# Swapping side chains on a minibinder for a DUF4279 protein

The target is a DUF4279 domain-containing protein from Salinibacterium, possibly just one domain of it. Its binding site spans several beta strands and neighboring loops, mixing hydrophobic patches with lysines and arginines.

Target sequence: MVIDGKASLSIKSLTHTAAAVTAVLGLEPTATAELGDPVGRVRTGSDGKPSMRERTHSIWVLDSPEMLSAEESDFSSVHGLIETLQPKRTALDKLREHYFIEIAWNGYSDRMQAGFLIPADLLAAMGALGIDFHGQVFFKQTGSGDES

Starting 94-residue minibinder: MIVLKIEKDGKTIRVVRESENKFLIDVDNVVLLVAEIEGNSIIFTEINGLELGEVYVDGDNLDYDSARDIEERFPEIDSEVLYKIVKVIKKYMN

Structure prediction before any mutation:
């Protein structure tokens, strides 16, 4: 069985701002970052090795409002994001011209192998909104935590 | 392979080595961050693609200026926890 870990709407652009996403969608994000800004804090040390990593894309993130449970995944976190986005179809169509729009989802399994079922109507709703599903499942690790 | 396990404030924080240069940081089985070795840096990114920080490693010098942004997003991964995570990942850097 796969349990839900976390789901977020992620809207990224190589050329356009995260602030513009807020304006177009009329939704407050959980987190944003802008193209060209430093990743983390800019550190300017004299003669040191500056850590001046610049962002190569903007990103706009909205976390699912659904709290995840230890029960088998029914993709309720993804359904919640889709419900929020249904009235925003026209805005998403505009954004897609310059942004990549996906739902990032992760799941966990305490088994060596597990399947999951994405309902057909959820797949259709994501497709109609032009939203990719980017899923990862993390499976139980059998190694020790001790350094060997 | 689990390379670090921390118990803090009733939560279990793990660092799992996924591949040669890629590590997963989870809290109670929820992966919050991916850490990747890139040259002399460790780059921390959320699953959603948001890059939260970089720790630059120059011998024994570690530049943690990005630690506050990680802690603001994920309070479970404070500067003390991040220091431990970086120390273990550093063992796999060349």
């Amino acid at each position: 069985m796969v349990i839900d870990g976390k789901a977020s709407l992620s809207i990224k652009s190589l050329t356009h701002t995260a602030a513009a996403v807020t304006a177009v969608l009329g939704l407050e994000p959980t987190a944003t970052a802008e193209l060209g800004d430093p990743v983390g804090r800019v550190r300017t040390g004299s003669d040191g090795k500056p850590s001046m990593r610049e962002r190569t894309h903007s990103i706009w993130v909205l976390d699912s409002p659904e709290m995840l449970s230890a029960e088998e995944s029914d993709f309720s976190s993804v359904h919640g994001l889709i419900e929020t986005l249904q009235p925003k179809r026209t805005a998403l169509d505009k954004l897609r011209e310059h942004y990549f729009i996906e739902i990032a989802w992760n799941g966990y399994s305490d088994r060596m192998q597990a399947g999951f079922l994405i309902p057909a109507d959820l797949l259709a709703a994501m497709g109609a909104l032009g939203i990719d599903f980017h899923g990862q499942v993390f499976f139980k690790q059998t190694g020790s935590g001790d350094e060997s | 392979m689990i390379v670090l396990k921390i118990e803090k404030d009733g939560k279990t924080i793990r660092v799992v080595r996924e591949s040669e240069n890629k590590f997963l940081i989870d809290v109670d089985n929820v992966v919050l961050l991916v850490a990747e070795i890139e040259g002399n840096s460790i780059i921390f990114t959320e699953i959603n693609g948001l890059e939260l920080g970089e720790v630059y490693v120059d011998g024994d010098n570690l530049d943690y200026d990005s630690a506050r942004d990680i802690e603001e997003r994920f309070p479970e991964i404070d500067s003390e926890v991040l220091y431990k995570i970086v120390k273990v990942i550093k063992k796999y850097m060349n």

All structures and binding outcomes here are computed, and none comes from an experiment. A script picks the swaps, and each mutant is compared with the baseline, the best design so far. Swaps always refer to the binder.

## 1. E54V + A67S

E54, on a binder strand, only grazes target V39 and R53. A67 sits in a loop with no steady contact.

The mutant scores above the starting design and becomes the baseline. V54 packs against both V39 and R53, while S67 stays unengaged and its neighbor S66 gains a hydrogen bond to the backbone of target R41. Valine plausibly suits the nonpolar surface of V39 and the arginine's stem, though neither swap is tested alone.

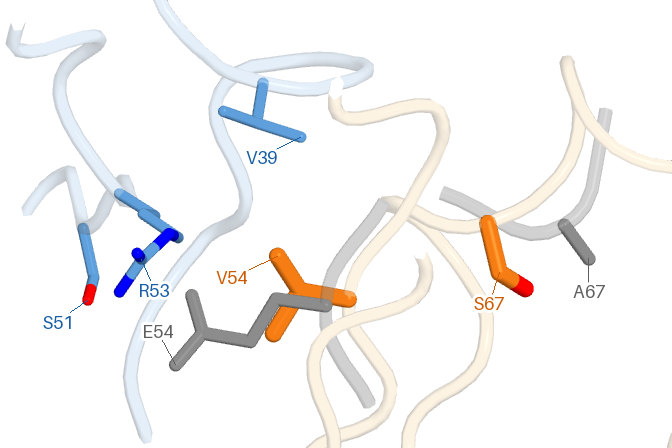
E54V + A67S near target V39, S51 and R53, with old side chains in gray, new ones in orange and target residues in blue. These views use one predicted model apiece and draw its polar contacts as dashes; the text counts only contacts that most of the models share.

## 2. N48Y + L52I

Loop residue N48 makes a backbone hydrogen bond to target S10 and rests against V61. L52, on a strand, brushes target V39.

The modelled interface deteriorates. Y48 lies against target S8 and V61, but the S10 bond is gone, and I52 adds no packing. A bulky ring may keep this loop from sitting close to the target strand.

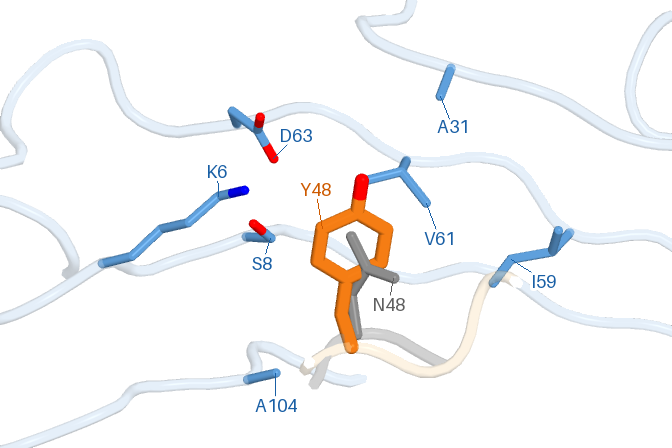
N48Y among target K6, S8, A31, I59, V61, D63 and A104.

## 3. E51A + V54N

Loop residue E51 packs against target V39 and R53, forms a salt bridge with R53 and hydrogen-bonds to R55 through the backbone. V54 also covers V39 and R53.

This mutant scores far below the baseline, and the binder can no longer be placed reliably. Losing a charge pair while making a hydrophobic contact polar probably undermines the same patch twice.

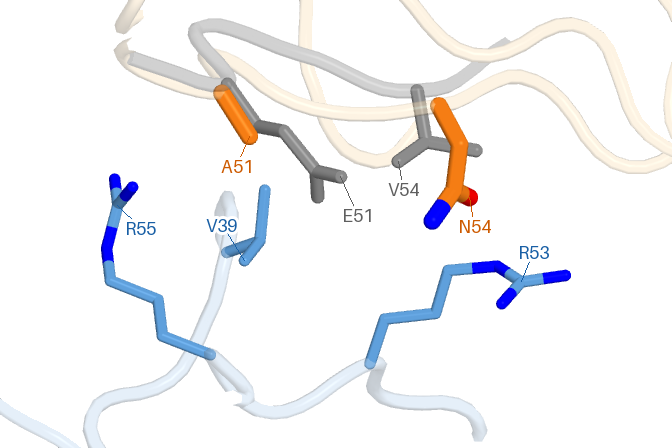
E51A + V54N beside target V39, R53 and R55.

## 4. I2L + R14W

Both positions lie on binder strands. I2 leans on target Q141, while R14 is at the fringe of Y108 and K140.

The pair is predicted to improve binding and joins the baseline. W14 packs against target K140, which also gains a salt bridge from binder D26 and a hydrogen bond from N29. L2 only skims target G145 and E147. The likelier contributor is R14W, which removes a positive charge near the lysine and offers it a flat ring to lie on.

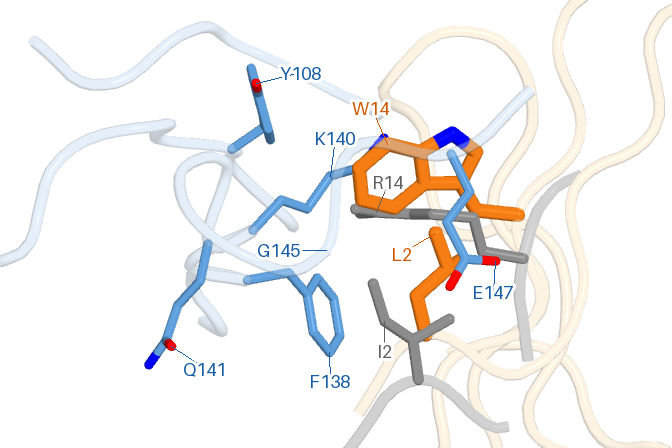
I2L + R14W with target Y108, F138, K140, Q141, G145 and E147.

## 5. I43E + G49M

Strand residue I43 packs against target R53. G49, in a loop, makes glancing contact with target H57 and I59.

The mutant is expected to be a much weaker binder, with no dependable docking arrangement. Glutamate might pair with arginine, but it gives up isoleucine's nonpolar surface. Methionine may crowd a spot that needs glycine's size or flexibility. Either could be responsible.

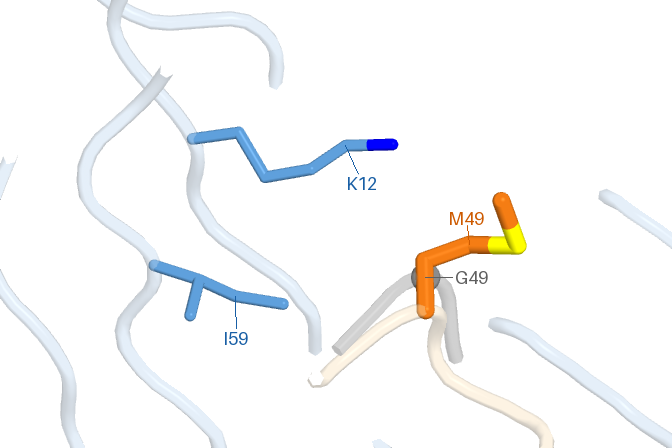
G49M next to target K12 and I59.

## 6. E38R + L50D

E38, on a strand, forms a salt bridge with target R53. Loop residue L50 sits against target I59.

These swaps are predicted to destabilize the complex severely, leaving its geometry uncertain. Both have a plausible cost: R38 would put like charges together, and D50 would press a carboxylate against a hydrophobic side chain.

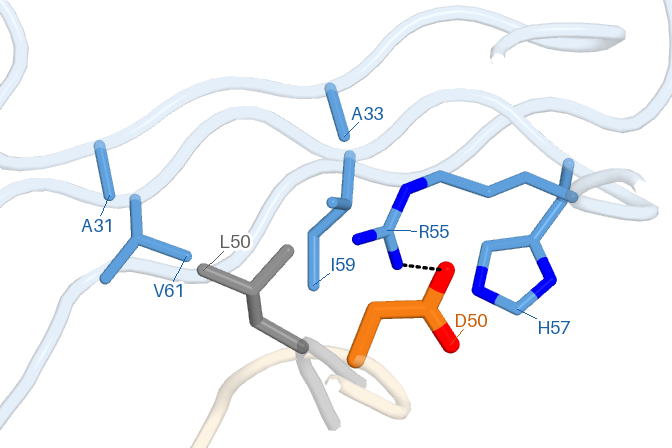
L50D surrounded by target A31, A33, R55, H57, I59 and V61.

## 7. E51D + D63E

E51 contacts target V39, R53 and R55. The binder's D63, on a strand, forms a salt bridge with target R43. One acid is shortened and the other lengthened.

The result scores far below the baseline. D51 keeps the same contacts, while E63 still touches R43 but loses the salt bridge. Reach may matter as well as charge, although such a small change in contacts hardly explains so large a drop.

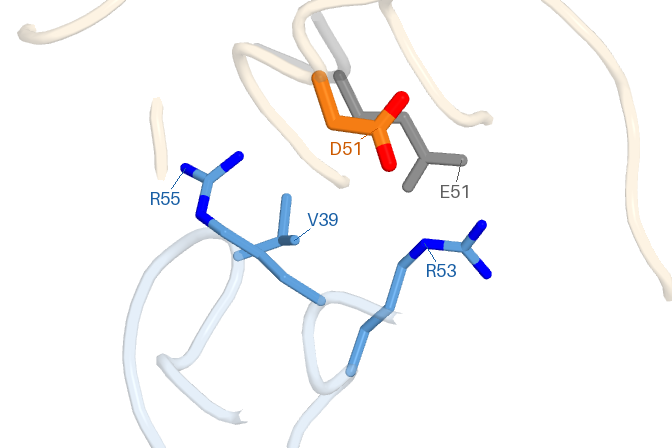
E51D alongside target V39, R53 and R55.

## 8. D63E + R73Q

Binder D63 pairs with target R43. R73, on a binder helix, forms a salt bridge with the target's own D63 and sits near the like charge of K6.

The modelled interface deteriorates sharply. E63 keeps its salt bridge this time, but Q73 has no steady contact, and binder N29, V30 and V54 each lose some packing. R73's charge pair may be worth the repulsion from K6. However, D63E appears in two large drops, so it remains a suspect too.

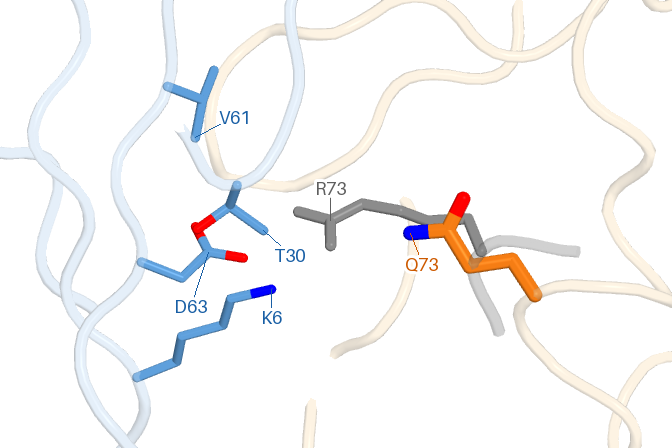
R73Q facing target K6, T30, V61 and D63.

## 9. I43T + E51S

I43 and E51 both meet target R53, one through packing and the other through a salt bridge.

The combination is predicted to impair binding greatly. T43 hydrogen-bonds to R53, as does binder S41. S51 keeps the V39 and R55 contacts but cannot form the salt bridge. Neutral hydrogen bonds seem a poor substitute for an acid and a hydrophobic cover around this arginine.

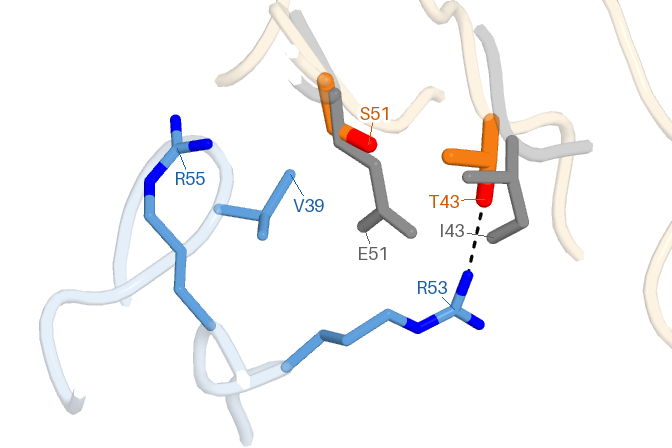
I43T + E51S near target V39, R53 and R55.

## 10. I47L + D69Q

In the baseline, loop residue I47 makes only light contact with target A104, N106 and Q136. D69, on a helix, grazes target G40.

The modelled interface improves, and both swaps are carried forward. L47 packs against target N106, while Q69 just brushes R55. Binder N48 adds a backbone hydrogen bond to target K12, and S66 settles against G40. Leucine branches farther from the backbone than isoleucine, which may seat the loop better, though D69Q could contribute.

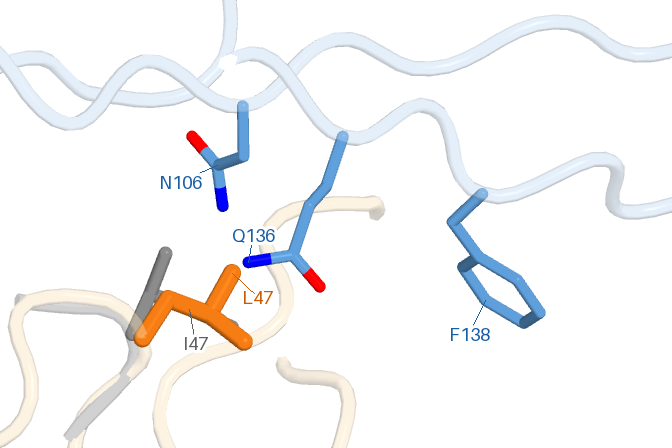
I47L with target N106, Q136 and F138.

## 11. N29G + Y64L

N29 packs against target Y108 and hydrogen-bonds to K140. Y64, also in a loop, has no lasting contact.

The mutant scores below the baseline. G29 manages a backbone hydrogen bond to K140 but loses the Y108 packing, and L64 stays unengaged. Binder V31 picks up Y108, while W14 loses its packing on K140. Removing the asparagine side chain may loosen the group around this lysine.

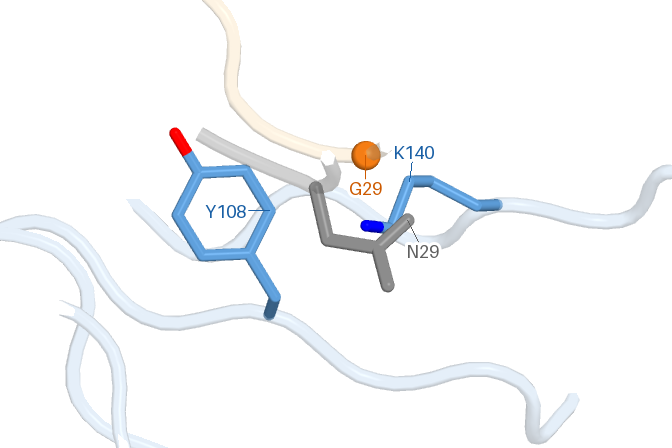
N29G beside target Y108 and K140.

## 12. D26E + R68E

Strand residue D26 lies against target F138 and forms a salt bridge with K140. R68, on a helix, has no steady partner.

This pair is predicted to impair binding. E26 keeps the salt bridge but loses the F138 packing, and E68 finds no partner. Binder N29 also slips off target Y108. The longer acid may fit less neatly, though an indirect effect of the charge reversal at 68 is possible.

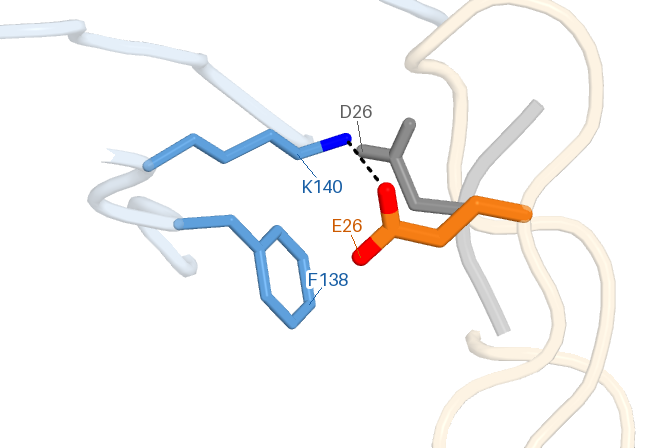
D26E near target F138 and K140.

## 13. D26E + N29G

D26 and N29 supply the salt bridge and hydrogen bond to target K140, and they pack against F138 and Y108 respectively.

The mutant is expected to be a weaker binder. E26 has no steady contact, G29 merely skims Y108 and K140, and W14 loses its packing on the lysine. The three binder residues appear to support one another around K140.

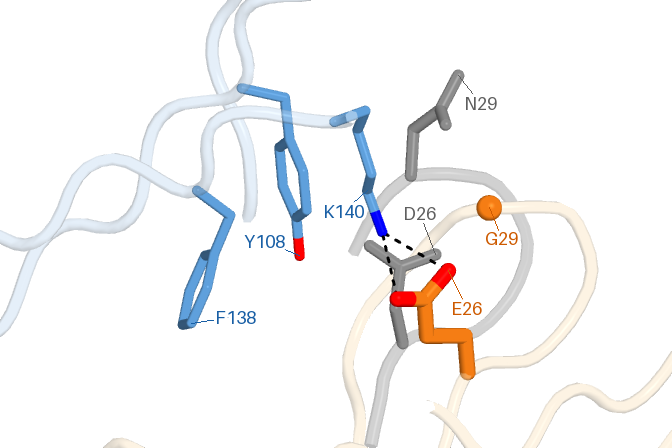
D26E + N29G with target Y108, F138 and K140.

## 14. N29G + S41I

N29 bridges target Y108 and K140, while strand residue S41 has no consistent contact.

The swaps are predicted to destabilize the complex. The binder shifts, G29 retains only a faint touch on Y108, and I41 makes no steady contact. N29G has now scored below the baseline with three different partners, suggesting that the asparagine matters.

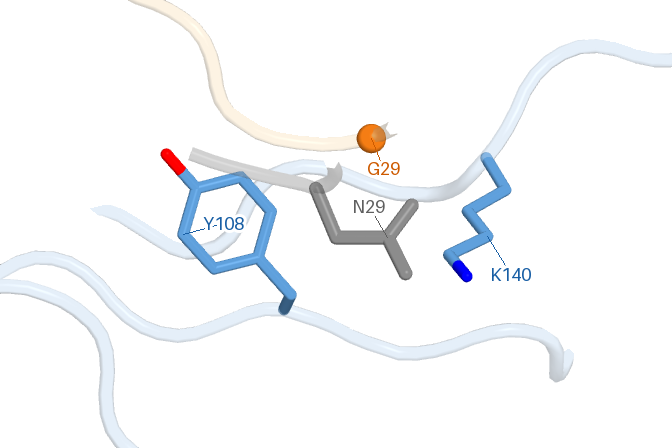
N29G next to target Y108 and K140.

## 15. E38D + F74N

E38 forms a salt bridge with target R53, and loop residue F74 just reaches target K6.

The mutant scores about level with the baseline, which stays in place. D38 keeps the salt bridge, and N74 is as peripheral as the phenylalanine was. Position 38 seems to tolerate either acid.

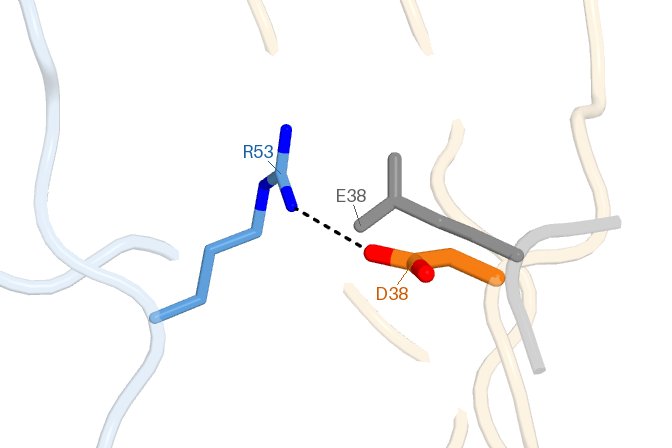
E38D beside target R53.

## The best design

Mutant 10 is best overall, carrying I2L + R14W + I47L + E54V + A67S + D69Q. It scores far above the starting design, and its interface is predicted with confidence.

Final sequence: MLVLKIEKDGKTIWVVRESENKFLIDVDNVVLLVAEIEGNSIIFTELNGLELGVVYVDGDNLDYDSSRQIEERFPEIDSEVLYKIVKVIKKYMN

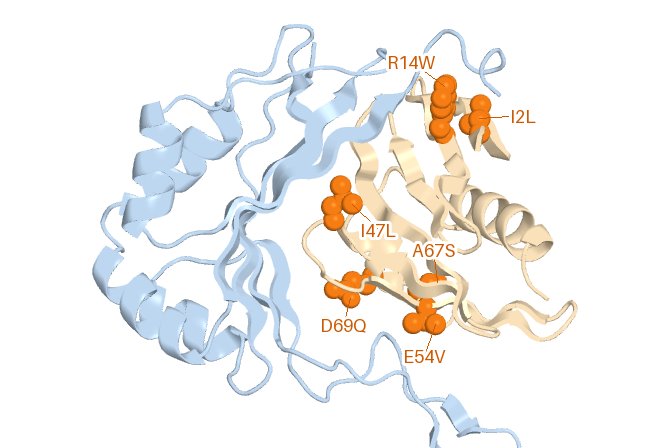
The final complex, with the target in pale blue, the binder in pale orange and side chains that differ from the start as orange spheres.

## What this target wants

The predictions favor surrounding the target's exposed positive residues with both acids and nonpolar surface. For target R53, that means glutamate at binder position 51, either acid at 38, and hydrophobic I43 and V54. For target K140, it means a ring at 14, a short acid at 26 and an amide at 29.

Between these patches, the favored binder loop has L47 against target N106, N48 hydrogen-bonded along S8, S10 and K12, glycine at 49, and L50 against I59. Binder V16, L24 and V31 cover target F138. Two more salt bridges link binder D63 to target R43 and binder R73 to target D63.

The predictions argue against bulk at 48 or 49, polar replacements at 43, 50 or 54, a positive charge at 38, and glycine at 29. Even exchanging one acid for the other looks risky at 26, 51 and 63. Because every swap comes with a partner, these preferences are inferences, best supported where the same position changes in several mutants.